# Side-chain swaps in a nanobody against acylphosphatase

Target, an acylphosphatase from Alphaproteobacteria: MQAVRVRIFGQVQGVGYRQWVEVTARANGLTGWVRNRADGSVEAIFQGTVVQVQQIVADCRRGPISARVSHVESEEVSFDPALAASFVRLSTV

Starting nanobody: QVQLVESGGGLVQAGGSLRLSCGASGTDFEQSVFGWYRQASGKQRELVASISIDGGTYYADSVKGRFTISRDNAKNTVYLQMNSLKPEDTAVYYCKAIDLGTPDDPSYWGQGTQVTVSS

Computed backbone of the complex, before any changes:
Amino acid sequence: MQAVRVRIFGQVQGVGYRQWVEVTARANGLTGWVRNRADGSVEAIFQGTVVQVQQIVADCRRGPISARVSHVESEEVSFDPALAASFVRLSTV
Amino acid sequence: QVQLVESGGGLVQAGGSLRLSCGASGTDFEQSVFGWYRQASGKQRELVASISIDGGTYYADSVKGRFTISRDNAKNTVYLQMNSLKPEDTAVYYCKAIDLGTPDDPSYWGQGTQVTVSS
Repeated sequence: MQAVRVRIFGQVQGVGYRQWVEVTARANGLTGWVRNRADGSVEAIFQGTVVQVQQIVADCRRGPISARVSHVESEEVSFDPALAASFVRLSTV
Repeated sequence: QVQLVESGGGLVQAGGSLRLSCGASGTDFEQSVFGWYRQASGKQRELVASISIDGGTYYADSVKGRFTISRDNAKNTVYLQMNSLKPEDTAVYYCKAIDLGTPDDPSYWGQGTQVTVSS
């Protein structure tokens, strides 16, 4: 099991990015969350198998059709079983 | 200031039931994930159950089918219904909140409530 935090920059808010992440993560059995940040970026934690986590991180470089991703920062974090209940879309912070 | 207060612990015979409550204040309850953890004497603290903001739940294998976590957003309270209790369930039970409505996702712990299951 792996956990990764990502920060996604570019034209990524208001384009269906969080919904796309939520649908994709749930479809692949990932847990964690996604939210908008006040600086215009999208932030997420993905938890799951190494293969599934690395695939969604790679997919974030393209995002949904309407997004224009400039770059993705990622870092491995500790897996948190308390976040293993679901994948959720959060409010902007 | 965030406070988590557990209640409902006590002494119960094997096969019995207890319901734990965790009252939360000072946190964004509706944007928080909650978990119940337990720590038996001489052991590491382990996650027992968690509940997310959408109501999704997770259970440790050792308690699946016996324990149920729930939340009441109107009362800012999280519950753990513990049925078919066994002596190995004896531990201090802690409530944890992860506030996902605050940057940096701060987490908070309660002080714990003792559960003792006798043979």

The target site spans helix residues R26, P81, A82 and L83, strand residues W33, R35, R37 and V88, and loop residues D80, A85, S86, L90, S91 and V93. Numbering runs sequentially along each chain, without an antibody scheme.

All structures and binding changes here are computed, and none is confirmed by measurement. Each trial alters the parent sequence, meaning the best design so far. Residues belong to the binder unless marked as the target's.

## Trial 1: D104E + D105N

Problem: What is the expected effect of D104E + D105N, both in CDR3?

Solution: They are expected to enhance binding, and both enter the parent sequence. Position 105 gives up salt bridges to target R5 and R35, and position 104 loses its faint touch on target R35. K96 gains a salt bridge to target D80, while T102 replaces L100 in backbone hydrogen bonding to target R35. This rearrangement may outweigh the lost charge pairs, though neither swap is isolated.

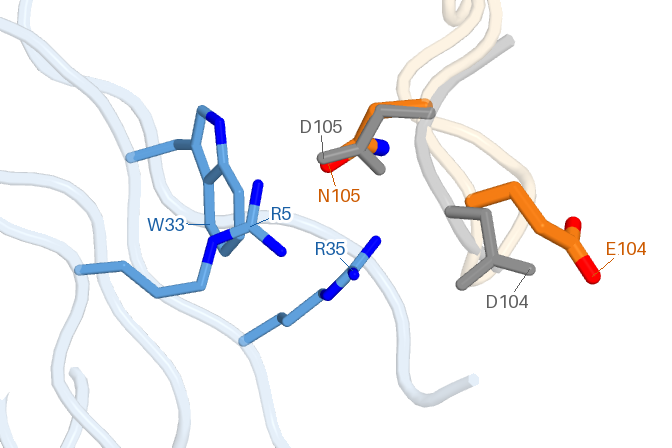
D104E + D105N near target R5, W33 and R35, with old side chains gray, new ones orange and target residues blue. These views use one predicted model apiece and draw its polar contacts as dashes; the text counts only contacts that most of the models share.

## Trial 2: V33F + L100W

Problem: Would V33F (CDR1) + L100W (CDR3) be expected to raise or lower binding?

Solution: They are predicted to lower it sharply. Position 33 shifts from target A82 to L83 and V88. W100 keeps leucine's contacts with target W33 and L90 and adds L83, which I98 releases. Two larger rings may crowd this hydrophobic patch.

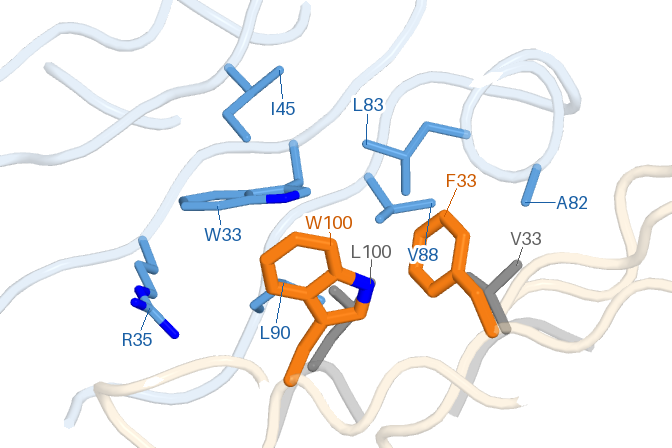
V33F + L100W among target W33, L83, V88 and L90.

## Trial 3: G56S + N105P

Problem: Are G56S (CDR2) + N105P (CDR3) predicted to strengthen binding?

Solution: No, predicted binding is far weaker. S56 sits more snugly against target A85 than glycine does, position 105 remains peripheral, and P103 leaves target V93. Replacing glycine and introducing proline both restrict the backbone, which may strain the loops.

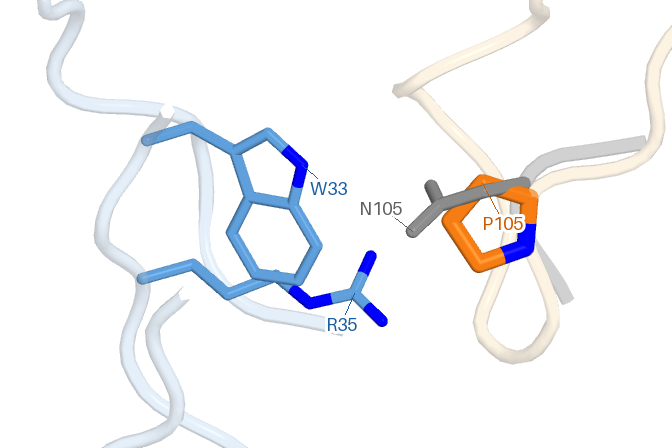
N105P beside target W33 and R35.

## Trial 4: I53Q

Problem: How is I53Q, in CDR2, expected to affect binding?

Solution: It is expected to enhance binding and is carried forward. Position 53 moves from target V88 to L90. Q31 gains a hydrogen bond to the target S91 backbone, V33 meets target L83, and L100 regains its backbone bond to target R35. The K96 salt bridge and I98 contact disappear. Unbranched, polar-tipped glutamine may let the neighboring loops settle better.

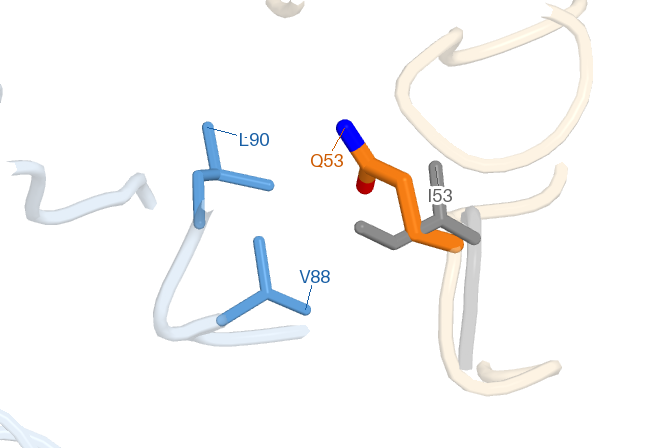
I53Q beside target V88 and L90.

## Trial 5: S52A + P103E

Problem: Would S52A (CDR2) + P103E (CDR3) move predicted binding up or down?

Solution: Far down, by prediction. A52 rests on target A85, which serine only grazes, and E103 keeps proline's contacts while adding a salt bridge to target R37. However, Q31, V33 and Q53 lose their hold on target S91, L83 and L90, respectively. The new charge pair apparently cannot compensate.

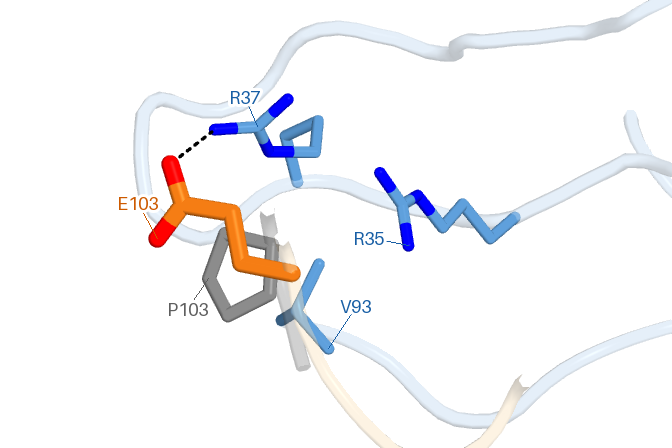
P103E near target R35, R37 and V93.

## Trial 6: Q53M + T57V

Problem: Will Q53M + T57V, both in CDR2, tighten the modelled grip on the target?

Solution: No, the modelled grip is weaker. Methionine adds target V88 to the L90 contact, while position 57 still only brushes target A85. The hydrogen bonds from Q31 and L100 vanish. Both are also absent in the I53 parent of trial 4, suggesting that glutamine supports them better than these hydrophobic residues.

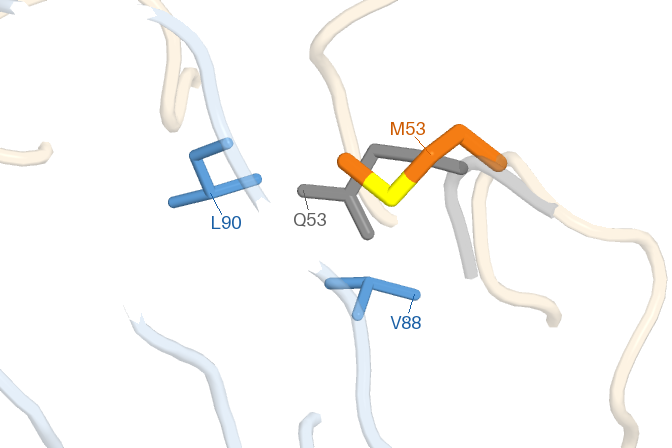
Q53M beside target V88 and L90.

## Trial 7: S52T + L100V

Problem: What are S52T (CDR2) + L100V (CDR3) expected to do to binding?

Solution: They are expected to diminish it greatly. No reliable bound structure emerges, so the new contacts are unknown. Valine may be too short to span target W33 and L90 as leucine does, though threonine could also contribute.

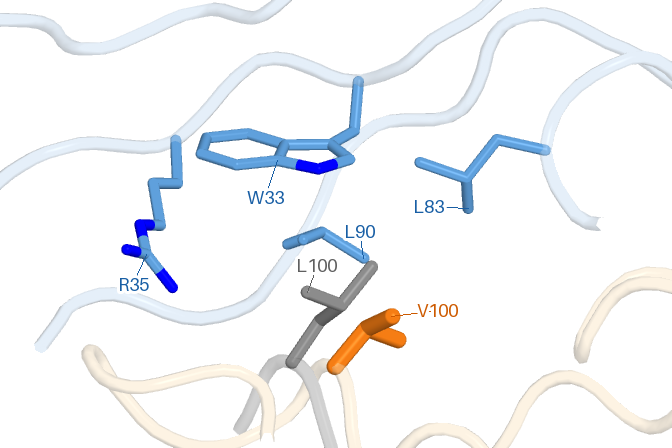
L100V near target W33, R35, L83 and L90.

## Trial 8: Q31P + S50R

Problem: Would Q31P (CDR1) + S50R (CDR2) be predicted to raise or lower binding?

Solution: They are expected to lower it greatly, and the complex is too uncertain to interpret. Proline lacks the amide side chain available to Q31 for bonding with target S91. Arginine may not fit where the small S50 hydrogen-bonds to the backbone of target A82.

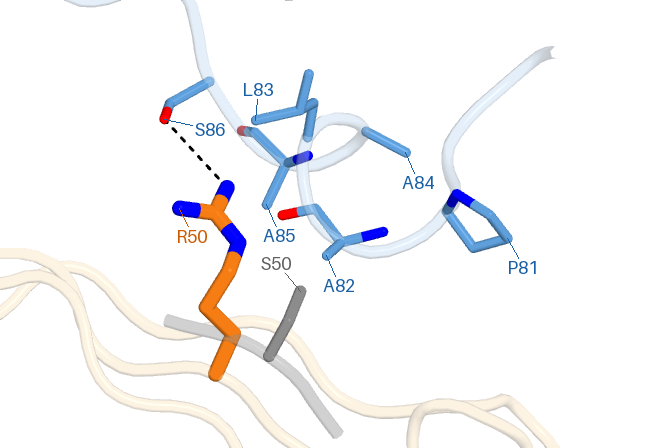
S50R beside target P81, A82 and L83.

## Trial 9: S52I + L100F

Problem: Are S52I (CDR2) + L100F (CDR3) expected to let the binder engage more strongly?

Solution: Yes, more strongly by prediction, and both join the parent sequence. Where serine makes only glancing contact, I52 lies against target L83, A85 and S86. F100 keeps target W33, L90 and the R35 backbone bond, and adds L83. Q31 bonds further with target S91, although D54 loses its bond to target S86 and Y58 leaves target A85. Fuller burial of target L83 plausibly explains the pair's gain.

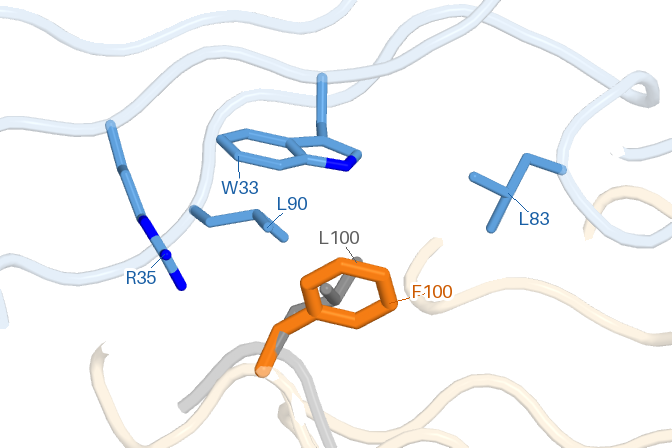
L100F among target W33, R35, L83 and L90.

## Trial 10: Q31N + V33W

Problem: What is the expected effect of Q31N + V33W, both in CDR1?

Solution: A large loss of binding is expected, with no dependable placement on the target. The shorter asparagine may fall short of target S91, and tryptophan may overfill valine's space beside target L83.

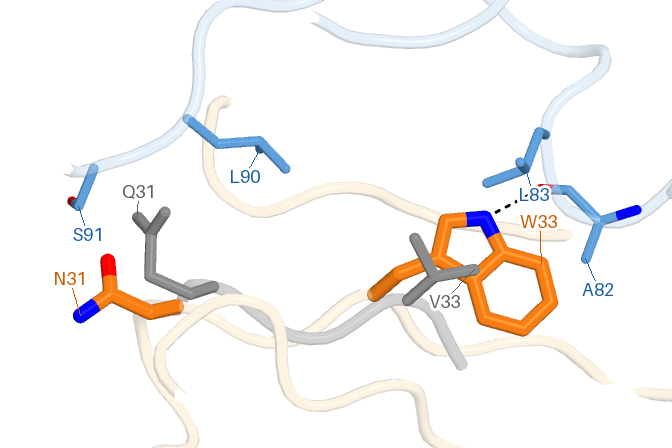
Q31N + V33W near target A82, L83, L90 and S91.

## Trial 11: D54Y + T102S

Problem: Would D54Y (CDR2) + T102S (CDR3) be expected to strengthen or weaken binding?

Solution: They are predicted to weaken it greatly, leaving the binding geometry unresolved. Tyrosine cannot reproduce the salt bridge from D54 to target R26. That seems the likelier cause, since serine could keep the backbone bond from position 102 to target R35.

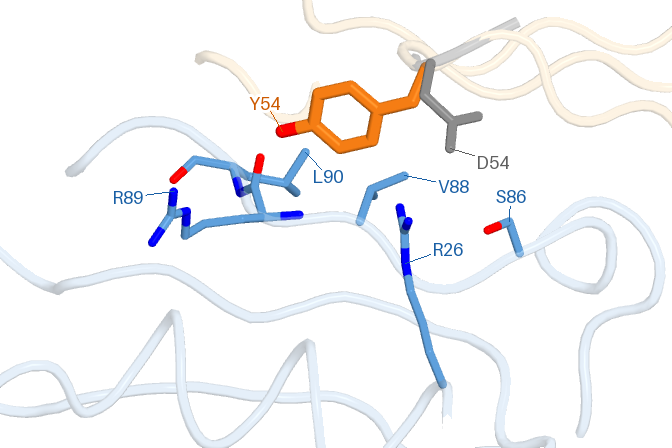
D54Y, laid onto the earlier design's pose, near target R26, S86 and V88.

## Trial 12: F100R + N105F

Problem: Will F100R + N105F, both in CDR3, improve predicted binding?

Solution: No, predicted binding is far weaker, and no trustworthy complex results. Arginine would bring positive charge into a hydrophobic patch next to target R35. Phenylalanine's side chain cannot hydrogen-bond to that residue as N105 does in the parent sequence.

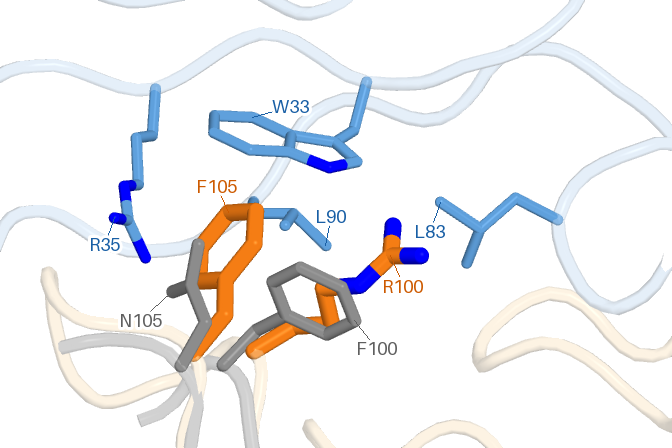
F100R + N105F, laid onto the earlier design's pose, near target W33, R35, L83 and L90.

## Trial 13: V33N + F100W

Problem: How are V33N (CDR1) + F100W (CDR3) expected to affect binding?

Solution: They are expected to diminish it sharply, and the binder's position is uncertain. Both parent residues touch target L83, where asparagine may be too polar and tryptophan too bulky. As in trial 2, the two positions change together, so their effects cannot be separated.

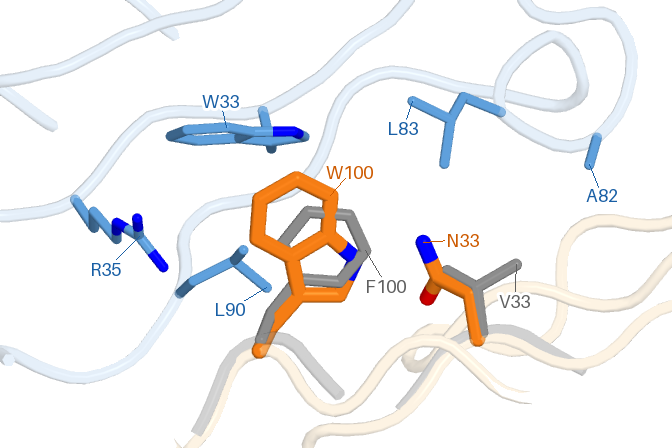
V33N + F100W, laid onto the earlier design's pose, near target W33, L83 and L90.

## Trial 14: Q31Y + I52S

Problem: Would Q31Y (CDR1) + I52S (CDR2) be expected to raise or lower binding?

Solution: They are predicted to lower it considerably. Y31 touches target S91 without glutamine's hydrogen bonds, S52 loses target L83, and F100 loses its backbone bond to target R35. The D54 and Y58 contacts lost in trial 9 return, but seem to be worth less.

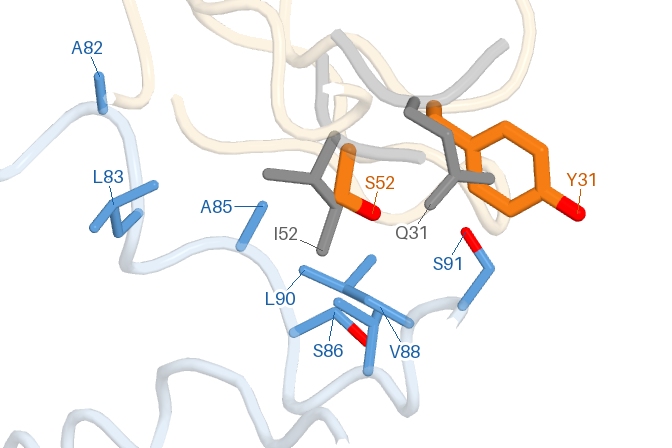
Q31Y + I52S near target L83, A85, S86 and S91.

## Trial 15: I52Y + P103Q

Problem: Are I52Y (CDR2) + P103Q (CDR3) predicted to make the binder hold more firmly?

Solution: No, far less firmly by prediction. Y52 keeps isoleucine's contacts, reaches target V88 and hydrogen-bonds to the backbone at target G32 and L83. Q103 adds bonds to target R37 and V93, while Q53 leaves target L90. These mostly richer contacts do not explain the drop.

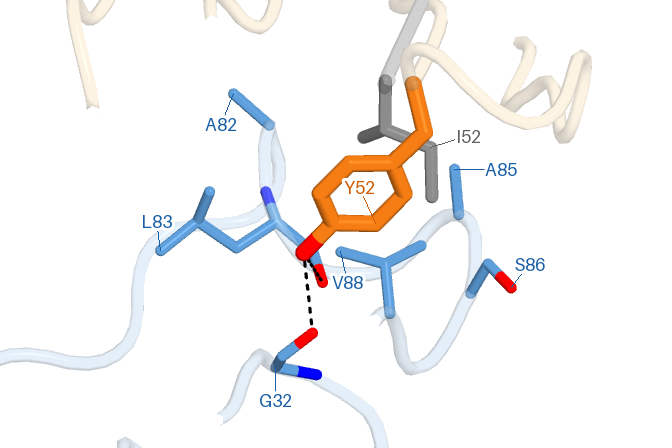
I52Y among target G32, L83, A85, S86 and V88.

## Trial 16: S50I + I52V

Problem: What is the expected effect of S50I + I52V, both in CDR2?

Solution: Much weaker binding is expected, without a credible bound arrangement. Isoleucine replaces the small hydroxyl-bearing side chain beside target A82 with bulk, and valine may cover target L83 less fully.

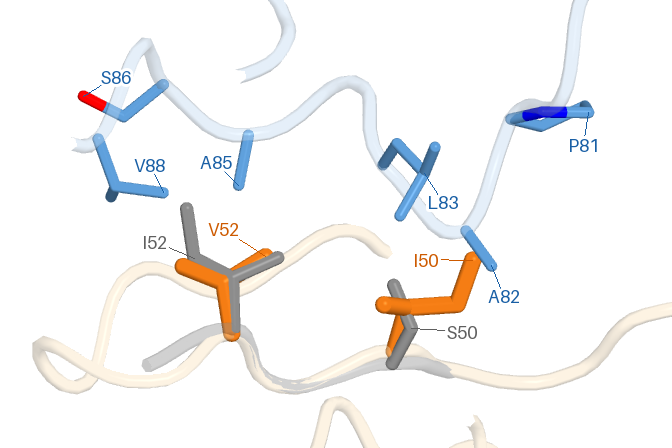
S50I + I52V, laid onto the earlier design's pose, near target A82, L83, A85 and S86.

## The resulting design

The best design comes from trial 9 and carries S52I + I53Q + L100F + D104E + D105N. It is predicted to bind far better than the start, with a confidently modelled interface.

Its sequence: QVQLVESGGGLVQAGGSLRLSCGASGTDFEQSVFGWYRQASGKQRELVASIIQDGGTYYADSVKGRFTISRDNAKNTVYLQMNSLKPEDTAVYYCKAIDFGTPENPSYWGQGTQVTVSS

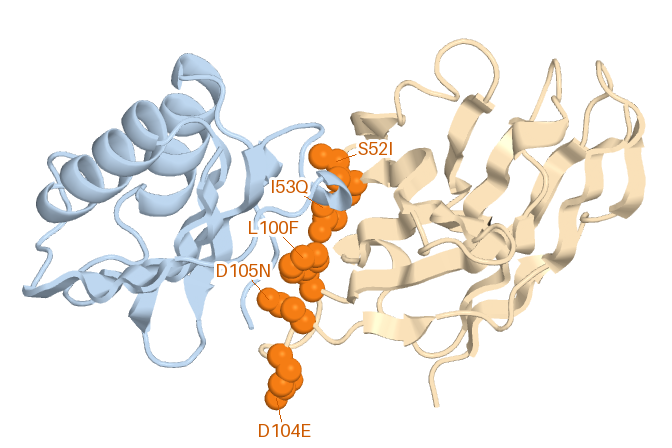
The whole final complex, with the target pale blue, the binder pale orange and side chains that differ from the start as orange spheres.

## What this target wants

The predictions favor a hydrophobic core around target L83: small V33, aliphatic I52 and aromatic F100, which also covers target W33 and L90. Framework L47 and CDR2 Y58 rest against target P81.

Around that core, they favor small, polar S50 at target A82, glutamine at 31 for target S91, glutamine at 53 beside target L90, and acidic D54 opposite target R26. Target R35 is held by backbone bonds from F100, T102 and P103 and a hydrogen bond from neutral N105.

They disfavor designs with bulk at 33 or 50, tryptophan, valine or arginine at 100, or replacements for Q31, D54 or P103, though these all come from paired swaps. Extra contacts alone do not ensure better predicted binding, particularly when established ones are displaced.